Nanobody recognition of a papain-family domain

The surface that this nanobody covers is made of loops, a short helical stretch and a piece of strand, with aromatic side chains set among polar and basic ones. It belongs to a peptidase C1A papain C-terminal domain-containing protein from Euteleostomi. All structures and binding outcomes here come from computation, not measurement.

Target sequence: VAITFCLPNGTCHYNPATRAATCSKFVELPYADEAALKDAVANIGPVSVAIDAKQPSFFLYRSGVYDDPRCTGDTNHAVLAIGYGTLDGKDFWLVKNSWGEYFGDKGYIRMSRNKGNHCGIASYGSYPQI

Starting nanobody: EVQLVESGGGLVQPGGSLRLSCAASGVTGRIPITGWFRQAPGKGREFVATHYNIDGSGRTNYADSVKGRFTISRDNAGNSVYLQMNSLRAEDTAVYYCLFIEWDDELNMYKEAYWGQGTQVTVSS

Here is the predicted structure of the unmutated complex.
Amino acid sequence: VAITFCLPNGTCHYNPATRAATCSKFVELPYADEAALKDAVANIGPVSVAIDAKQPSFFLYRSGVYDDPRCTGDTNHAVLAIGYGTLDGKDFWLVKNSWGEYFGDKGYIRMSRNKGNHCGIASYGSYPQI
Amino acid sequence: EVQLVESGGGLVQPGGSLRLSCAASGVTGRIPITGWFRQAPGKGREFVATHYNIDGSGRTNYADSVKGRFTISRDNAGNSVYLQMNSLRAEDTAVYYCLFIEWDDELNMYKEAYWGQGTQVTVSS
């Protein structure tokens, strides 16, 4: 049966097959603010971010903290920032890539953190709200 | 629907050569990145080679274990990618998978990654 609903509060009868998700359900983080991204990852949860994934070194990553000085702020790949930490004195973001578990370290890559918004990772962060 | 079909695998003696092909159908957008991965028995899938055609110049990159022996190439008109494998060794035995990464020109972002079903290469006396 057709659901004659629609929308923002999704009254009764909302047909997701015919509707795009509403924009009012996302929070956008301040541009290029790695401290804000850290706070969001710590206090909210996984954050959608965009990165520059055009450098060949990105595809070769297996372990350690990824840091390629050729990486730019011209973002072209959407991934999840799910954590952060420090490895051998290098701050990193724990990133889940969308290319399957065989990419990187079982589908994850540790990307340099607090090094000038490396690969643009903090430029366009967002997360869903409720 | 994009589908990738690998072919060209088989049994070959050490020192021999094989040429793998991967043909894509259903592609409607640009595919700036293609590549080959492989998975030996009991091991994880590992990177072999990539071909980048983002800036029109075409760049290639190879795993150290295959440099100088394998060559990736591409036919953009047919949406096909190839892997020429020379001087094959027993440790090259694996199922080889091709990878295509689609680009969305309107969003200026990578879109979808597609994997093939694999082709077996066996290097044995």
């Amino acid at each position: 049966v057709a659901i004659t609903f629609c929308l923002p509060n999704g009254t009764c009868h909302y047909n997701p097959a015919t509707r795009a998700a509403t924009c009012s359900k996302f929070v956008e983080l301040p541009y290029a603010d790695e401290a804000a991204l850290k706070d969001a990852v710590a206090n909210i949860g996984p954050v959608s971010v965009a990165i520059d994934a055009k450098q060949p070194s990105f595809f070769l990553y297996r372990s350690g903290v990824y840091d390629d000085p050729r990486c730019t702020g011209d973002t072209n790949h959407a991934v999840l920032a799910i954590g952060y930490g420090t490895l051998d004195g290098k701050d990193f973001w724990l990133v889940k890539n969308s290319w399957g578990e065989y990419f990187g370290d079982k589908g994850y890559i540790r990307m340099s953190r607090n090094k000038g918004n490396h690969c643009g990772i903090a430029s366009y962060g967002s997360y869903p709200q409720i | 629907e994009v589908q990738l079909v690998e072919s060209g695998g088989g049994l070959v003696q050490p020192g021999g050569s094989l040429r793998l092909s991967c043909a894509a159908s259903g592609v409607t957008g640009r595919i700036p990145i293609t590549g080959w991965f492989r998975q030996a028995p009991g091991k994880g899938r590992e990177f072999v080679a990539t071909h980048y055609n983002i800036d029109g110049s075409g760049r290639t990159n190879y795993a150290d274990s295959v440099k100088g022996r394998f060559t990736i190439s591409r036919d953009n008109a047919g949406n096909s990618v190839y892997l020429q494998m020379n001087s094959l060794r027993a440790e090259d035995t694996a199922v080889y998978y091709c990878l295509f990464i689609e680009w969305d020109d309107e969003l200026n972002m990578y879109k979808e990654a597609y994997w093939g079903q694999g082709t077996q290469v066996t290097v044995s006396s």

Residues are numbered sequentially along each chain, not by an antibody scheme. Each mutant is made from, and compared with, the best design so far, called the current lead.

Mutant 1. Lysine in place of Ile33 in the binder's CDR1 loop, with arginine in place of Tyr110 in CDR3, is predicted to diminish binding. Neither this mutant nor the starting nanobody can be placed reliably on the target, so contacts offer no explanation.

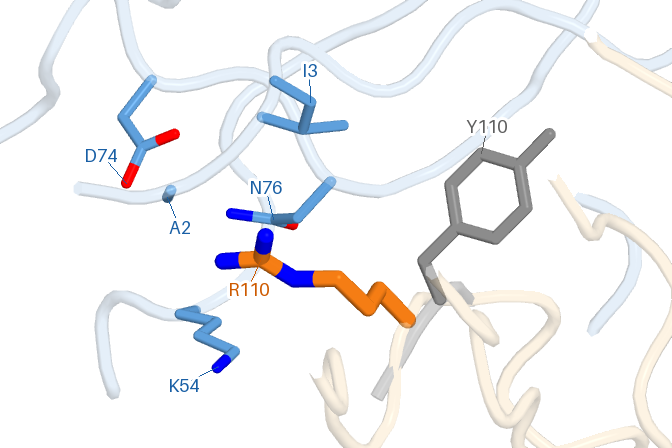
Arginine (orange) in place of Tyr110 (gray, overlaid from the old binder), with target residues in blue, including Lys54, Asp74 and Asn76. Dashes in these pictures mark polar contacts in a single prediction; the discussion ignores those that don't recur across predictions.

Mutant 2. Histidine in place of Met109 and asparagine in place of Tyr110, both in CDR3, are predicted to diminish binding. The binder's placement stays uncertain, and the starting nanobody remains the current lead.

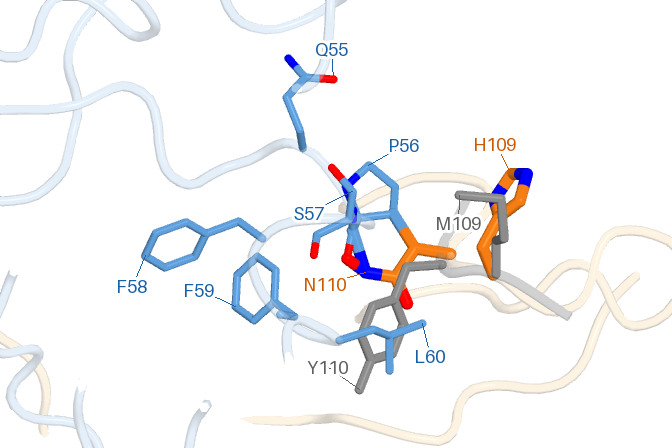
Asparagine and histidine in place of Tyr110 and Met109, old binder overlaid, with target Pro56, Phe59 and Leu60.

Mutant 3. Phenylalanine in place of Tyr110 is predicted to boost binding greatly. A well-defined complex emerges, with Phe110 lying against target Ala53, Lys54, Asn76, His77 and Trp99 and forming a backbone-to-backbone hydrogen bond with Asn76. Only a hydroxyl has been removed, which suggests that this site prefers a ring without a polar tip. This mutant becomes the current lead.

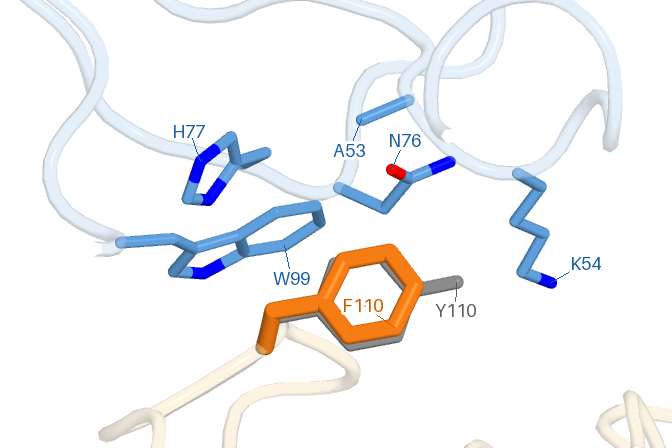
Phenylalanine in place of Tyr110, with target Ala53, Lys54, Asn76, His77 and Trp99.

Mutant 4. Glutamate in place of Tyr52, in CDR2, is predicted to diminish binding. The tyrosine rests on target Lys54 and Pro56, whereas the glutamate meets Phe59, and binder Arg59 takes up contact with Pro56. A carboxylate probably suits this largely nonpolar patch less well than a ring.

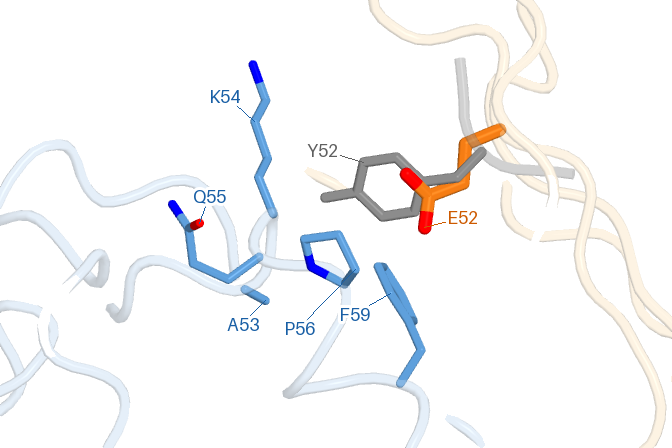
Glutamate in place of Tyr52, with target Lys54, Pro56 and Phe59.

Mutant 5. With valine in place of Gly58 in CDR2 and arginine in place of Lys111 in CDR3, the prediction is a boost in binding. Position 58 makes no lasting contact in either form. Lys111 only grazes target Trp99, while Arg111 hydrogen-bonds to it through its own backbone. Elsewhere, binder Asp55 gains a salt bridge to target Lys54, although binder Arg59 nears the like-charged target Arg70. Either substitution could be responsible, and both are kept.

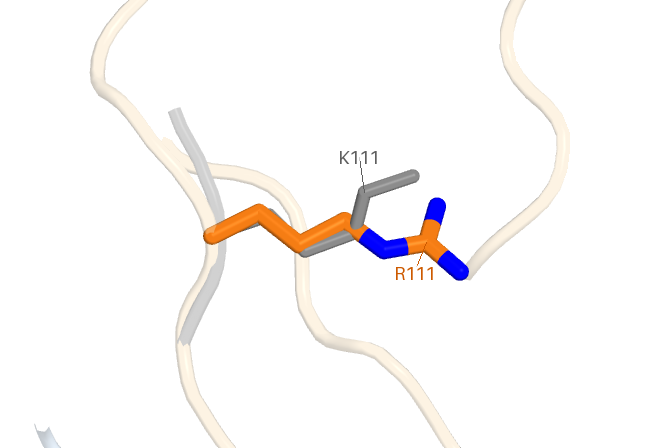
Arginine in place of Lys111, with no target residue near enough to be drawn.

Mutant 6. Alanine in place of Pro32, valine in place of Ile33 and tryptophan in place of Phe110 are together predicted to boost binding. In CDR1, position 32 stays off the target and position 33 stays against target Phe59. Trp110 trades target Lys54 for Phe59 and adds a hydrogen bond to the Ala53 backbone, which an indole can donate and a phenyl ring cannot.

Binder Phe47 gains target Arg62, and binder Trp115 bonds to the Trp99 backbone. Meanwhile, binder Phe47 and Thr50 withdraw from Phe59, and the Asp55 salt bridge opens. The indole is a plausible but unproven source of the gain, and all three substitutions enter the current lead.

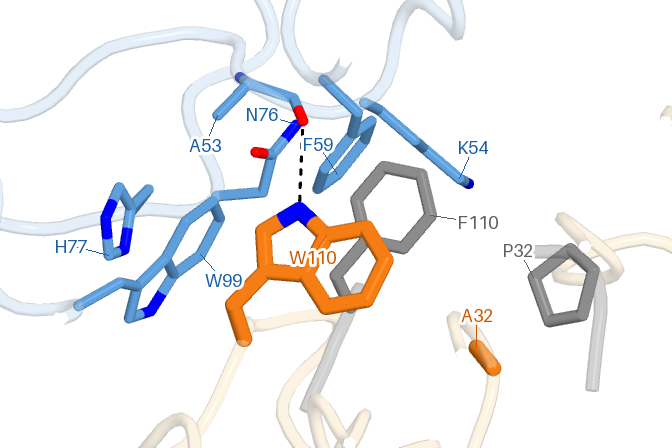
Tryptophan and alanine in place of Phe110 and Pro32, with target Ala53, Phe59, Asn76, His77 and Trp99.

Mutant 7. In CDR2, leucine in place of Ile54 and threonine in place of Ser57 are predicted to boost binding. Leucine lies against target Lys54, as isoleucine does, and threonine newly brushes target Pro56. The salt bridge from binder Asp55 to Lys54 returns, perhaps because the loop settles differently. Both substitutions are carried forward.

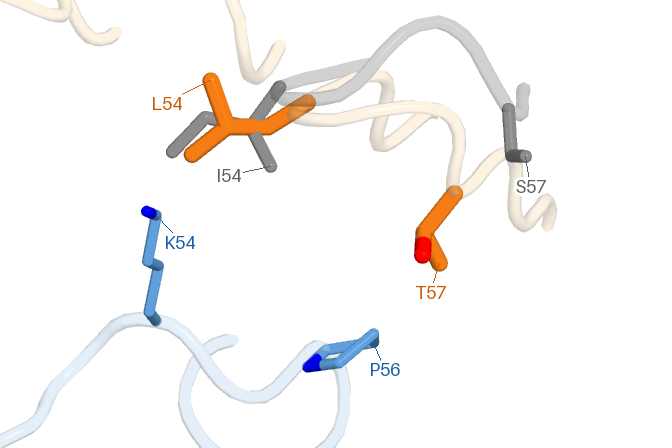
Leucine and threonine in place of Ile54 and Ser57, with target Lys54 and Pro56.

Mutant 8. Valine in place of Ala113, in CDR3, is predicted to diminish binding. Valine keeps target Trp99 and reaches Phe103, while binder Phe37 and Trp110 gain target Tyr102 and Lys54, respectively. However, binder Trp115 loses its hydrogen bond to the Trp99 backbone. The branched side chain may disturb a close fit even as it adds contact.

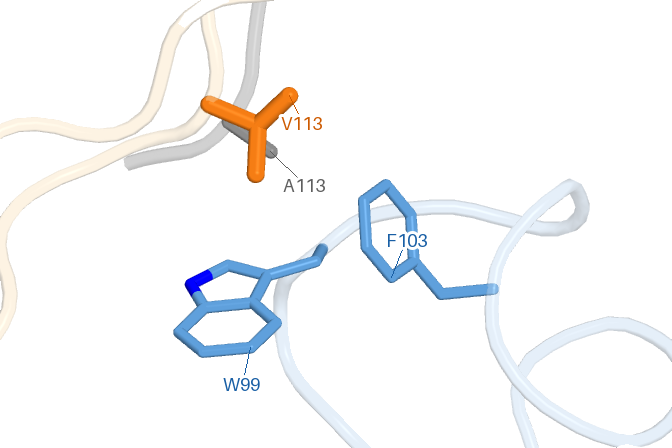
Valine in place of Ala113, with target Trp99 and Phe103.

Mutant 9. Alanine in place of Thr50, in CDR2, is predicted to diminish binding sharply. Threonine's light touch on target Phe59 and Leu60 disappears, as does the binder's Asp55 salt bridge. Such faint direct contact hardly explains the drop, so threonine may also support the loop's shape.

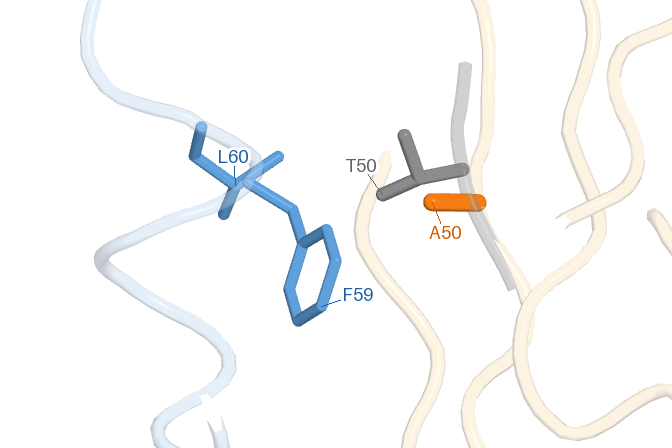
Alanine in place of Thr50, with target Phe59 and Leu60.

Mutant 10. Combining histidine in place of Met109, valine in place of Trp110 and phenylalanine in place of Ala113 is predicted to diminish binding severely. The replaced residues together cover target Ala53, Phe59, Asn76, His77 and Trp99, and without them no reliable bound arrangement is found. The loss cannot be divided among the three.

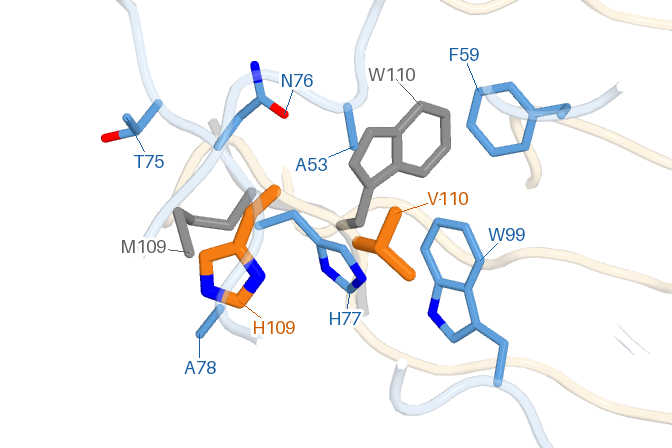
Valine and histidine in place of Trp110 and Met109, overlaid on the earlier complex, with target Phe59, Asn76, His77 and Trp99.

Mutant 11. Proline in place of Ala32, tyrosine in place of Trp110 and glutamate in place of Arg111 are predicted to diminish binding greatly. Position 32 remains out of contact. Tyrosine occupies the tryptophan's site but lacks its contact with target Phe59 and its bond to Ala53, and Glu111 loses the backbone bond to Trp99. Binder Tyr52 also leaves target Pro56. These losses appear to outweigh a new contact between binder Met109 and target Ala78.

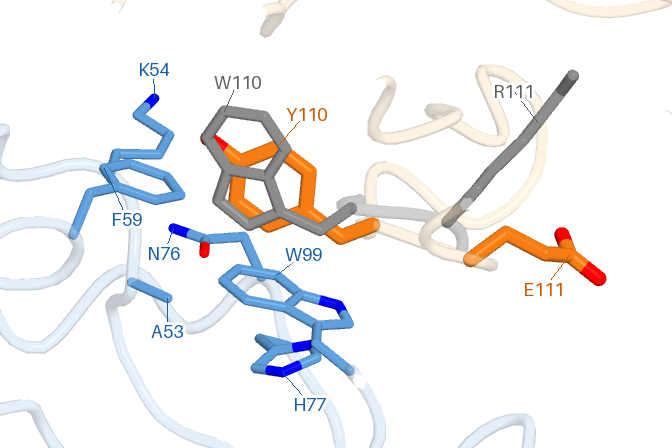
Tyrosine and glutamate in place of Trp110 and Arg111, with target Ala53, Phe59, Asn76 and Trp99.

Mutant 12. Within CDR3, methionine in place of both Ile101 and Glu112, with phenylalanine in place of Ala113, is predicted to diminish binding steeply. Position 101 still meets target Phe59 and Trp99, position 113 still meets Trp99, and position 112 loses only a glancing touch there. Their neighbors fare worse: Met109 leaves target His77, Trp110 no longer presses on Asn76, and Arg111 loses its bond to Trp99. The new side chains may displace the loop.

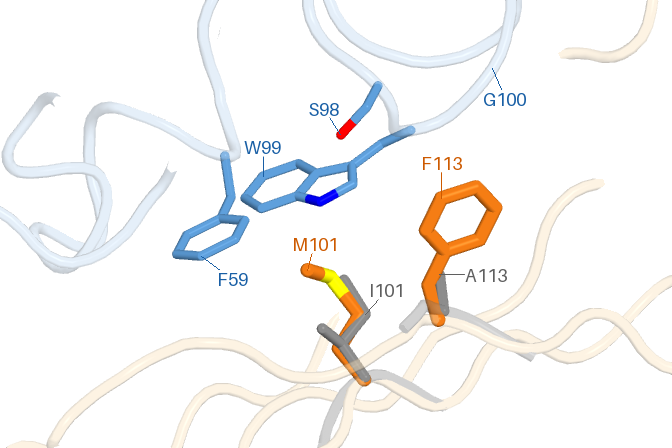
Methionine and phenylalanine in place of Ile101 and Ala113, old binder overlaid, with target Phe59 and Trp99.

Mutant 13. Tyrosine in place of Thr50, paired with histidine in place of Asn108 in CDR3, is predicted to diminish binding. Tyrosine sits more fully against target Leu60 than threonine does and hydrogen-bonds to the Pro56 backbone. Position 108 stays peripheral, skimming target Thr75 as well as Asn76. These added contacts do not account for the decline.

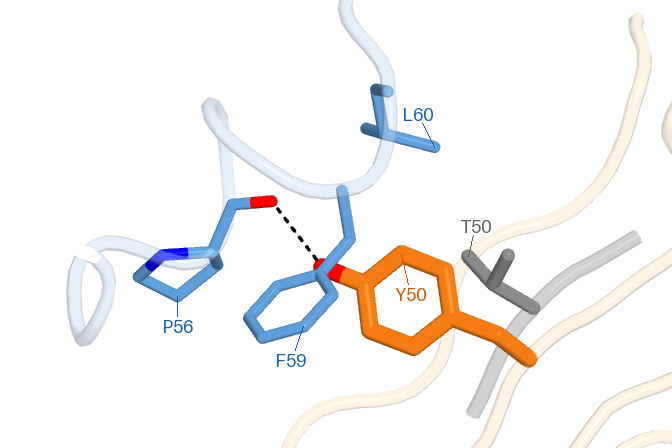
Tyrosine in place of Thr50, with target Pro56, Phe59 and Leu60.

Mutant 14. On its own, histidine in place of Met109 is predicted to diminish binding greatly. Methionine lies along target Asn76 and His77, whereas histidine scarcely reaches Asn76, and a new contact between binder Trp110 and target Lys54 does not compensate. A flexible, nonpolar chain probably follows this strand better than a rigid, polar ring.

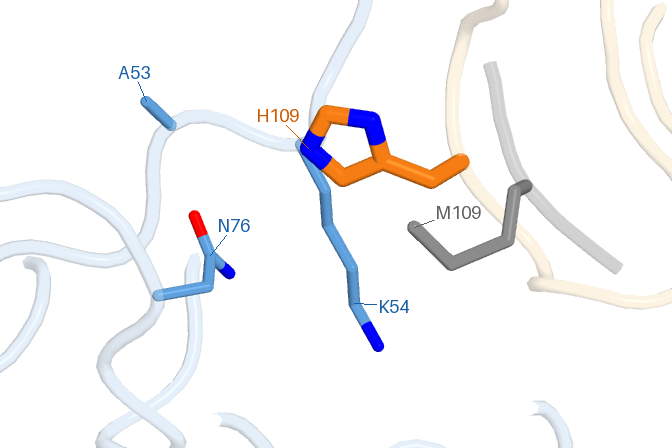
Histidine in place of Met109, old binder overlaid, with target Ala53, Lys54 and Asn76.

Mutant 15. With tryptophan in place of Tyr52, tyrosine in place of Arg59 and tryptophan in place of Glu112, predicted binding diminishes sharply. Trp52 retains target Pro56 and Phe59 but not the tyrosine's hydrogen bond to the Lys54 backbone. Binder position 59 stays on Pro56, position 112 drifts from Trp99, and the Asp55 salt bridge breaks. The lost polar links to Lys54 are a possible cause.

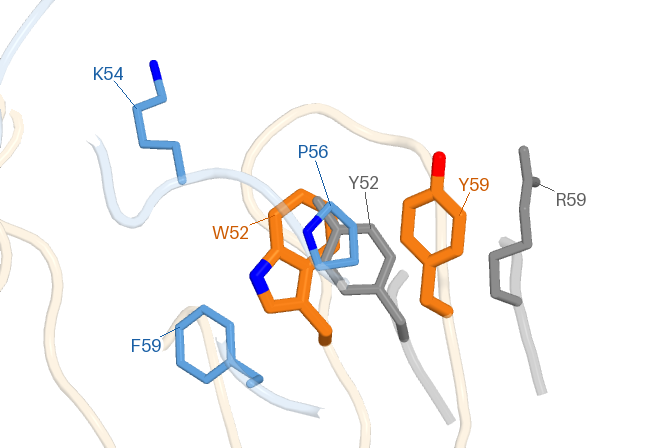
Tryptophan and tyrosine in place of Tyr52 and Arg59, with target Lys54, Pro56 and Phe59.

Mutant 16. Phenylalanine in place of Tyr52, isoleucine in place of Leu99 and threonine in place of Met109 are predicted to diminish binding greatly. Lacking the hydroxyl, Phe52 keeps its ring contacts but loses the bond to target Lys54. In CDR3, Ile99 gives up target Phe103 and Thr109 gives up His77. The binder's Asp55 salt bridge and the packing of Trp110 against target Asn76 also go, so several losses may contribute.

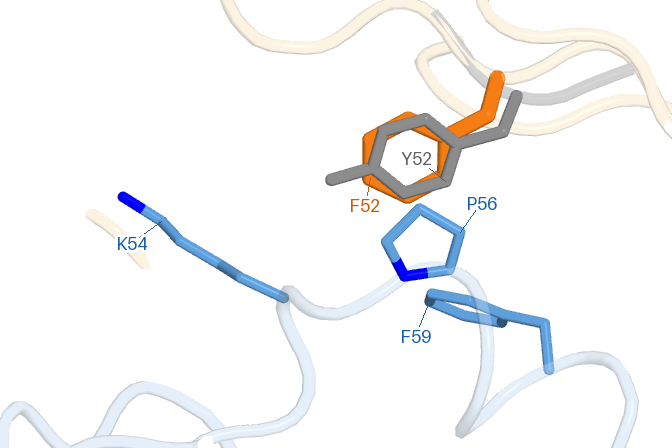
Phenylalanine in place of Tyr52, with target Lys54, Pro56 and Phe59.

The best design overall is mutant 7, which has a confidently modelled interface and is predicted to bind far better than the starting nanobody. It carries Ala32, Val33, Leu54, Thr57, Val58, Trp110 and Arg111.

Final nanobody: EVQLVESGGGLVQPGGSLRLSCAASGVTGRIAVTGWFRQAPGKGREFVATHYNLDGTVRTNYADSVKGRFTISRDNAGNSVYLQMNSLRAEDTAVYYCLFIEWDDELNMWREAYWGQGTQVTVSS

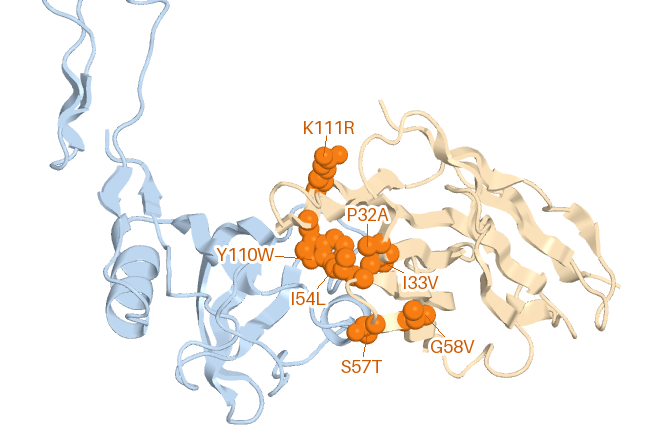
The final complex, with the target pale blue, the binder pale orange and side chains that differ from the start as orange spheres.

The predictions favor a binder anchored by an aromatic residue at position 110: phenylalanine over tyrosine, and in the best design tryptophan, which spans target Phe59, His77 and Trp99 and bonds to the Ala53 backbone. Around it in CDR3, they favor flexible methionine at 109 along the target strand and small alanine at 113 beside Trp99, with aliphatic Leu99 and Ile101 meeting target rings and Arg111 bonding through its backbone.

In CDR2, they favor threonine at 50 and tyrosine at 52, which supplies both a ring and a hydrogen bond, while Leu54 and Asp55 engage target Lys54. Framework residues Arg45, Phe47, Asn61 and Trp115 extend the interface over target Leu60, Arg62 and Tyr102. The predictions argue against histidine at binder position 109, glutamate at 52, alanine at 50 and added bulk at 113, and against assuming that more contact means a better fit.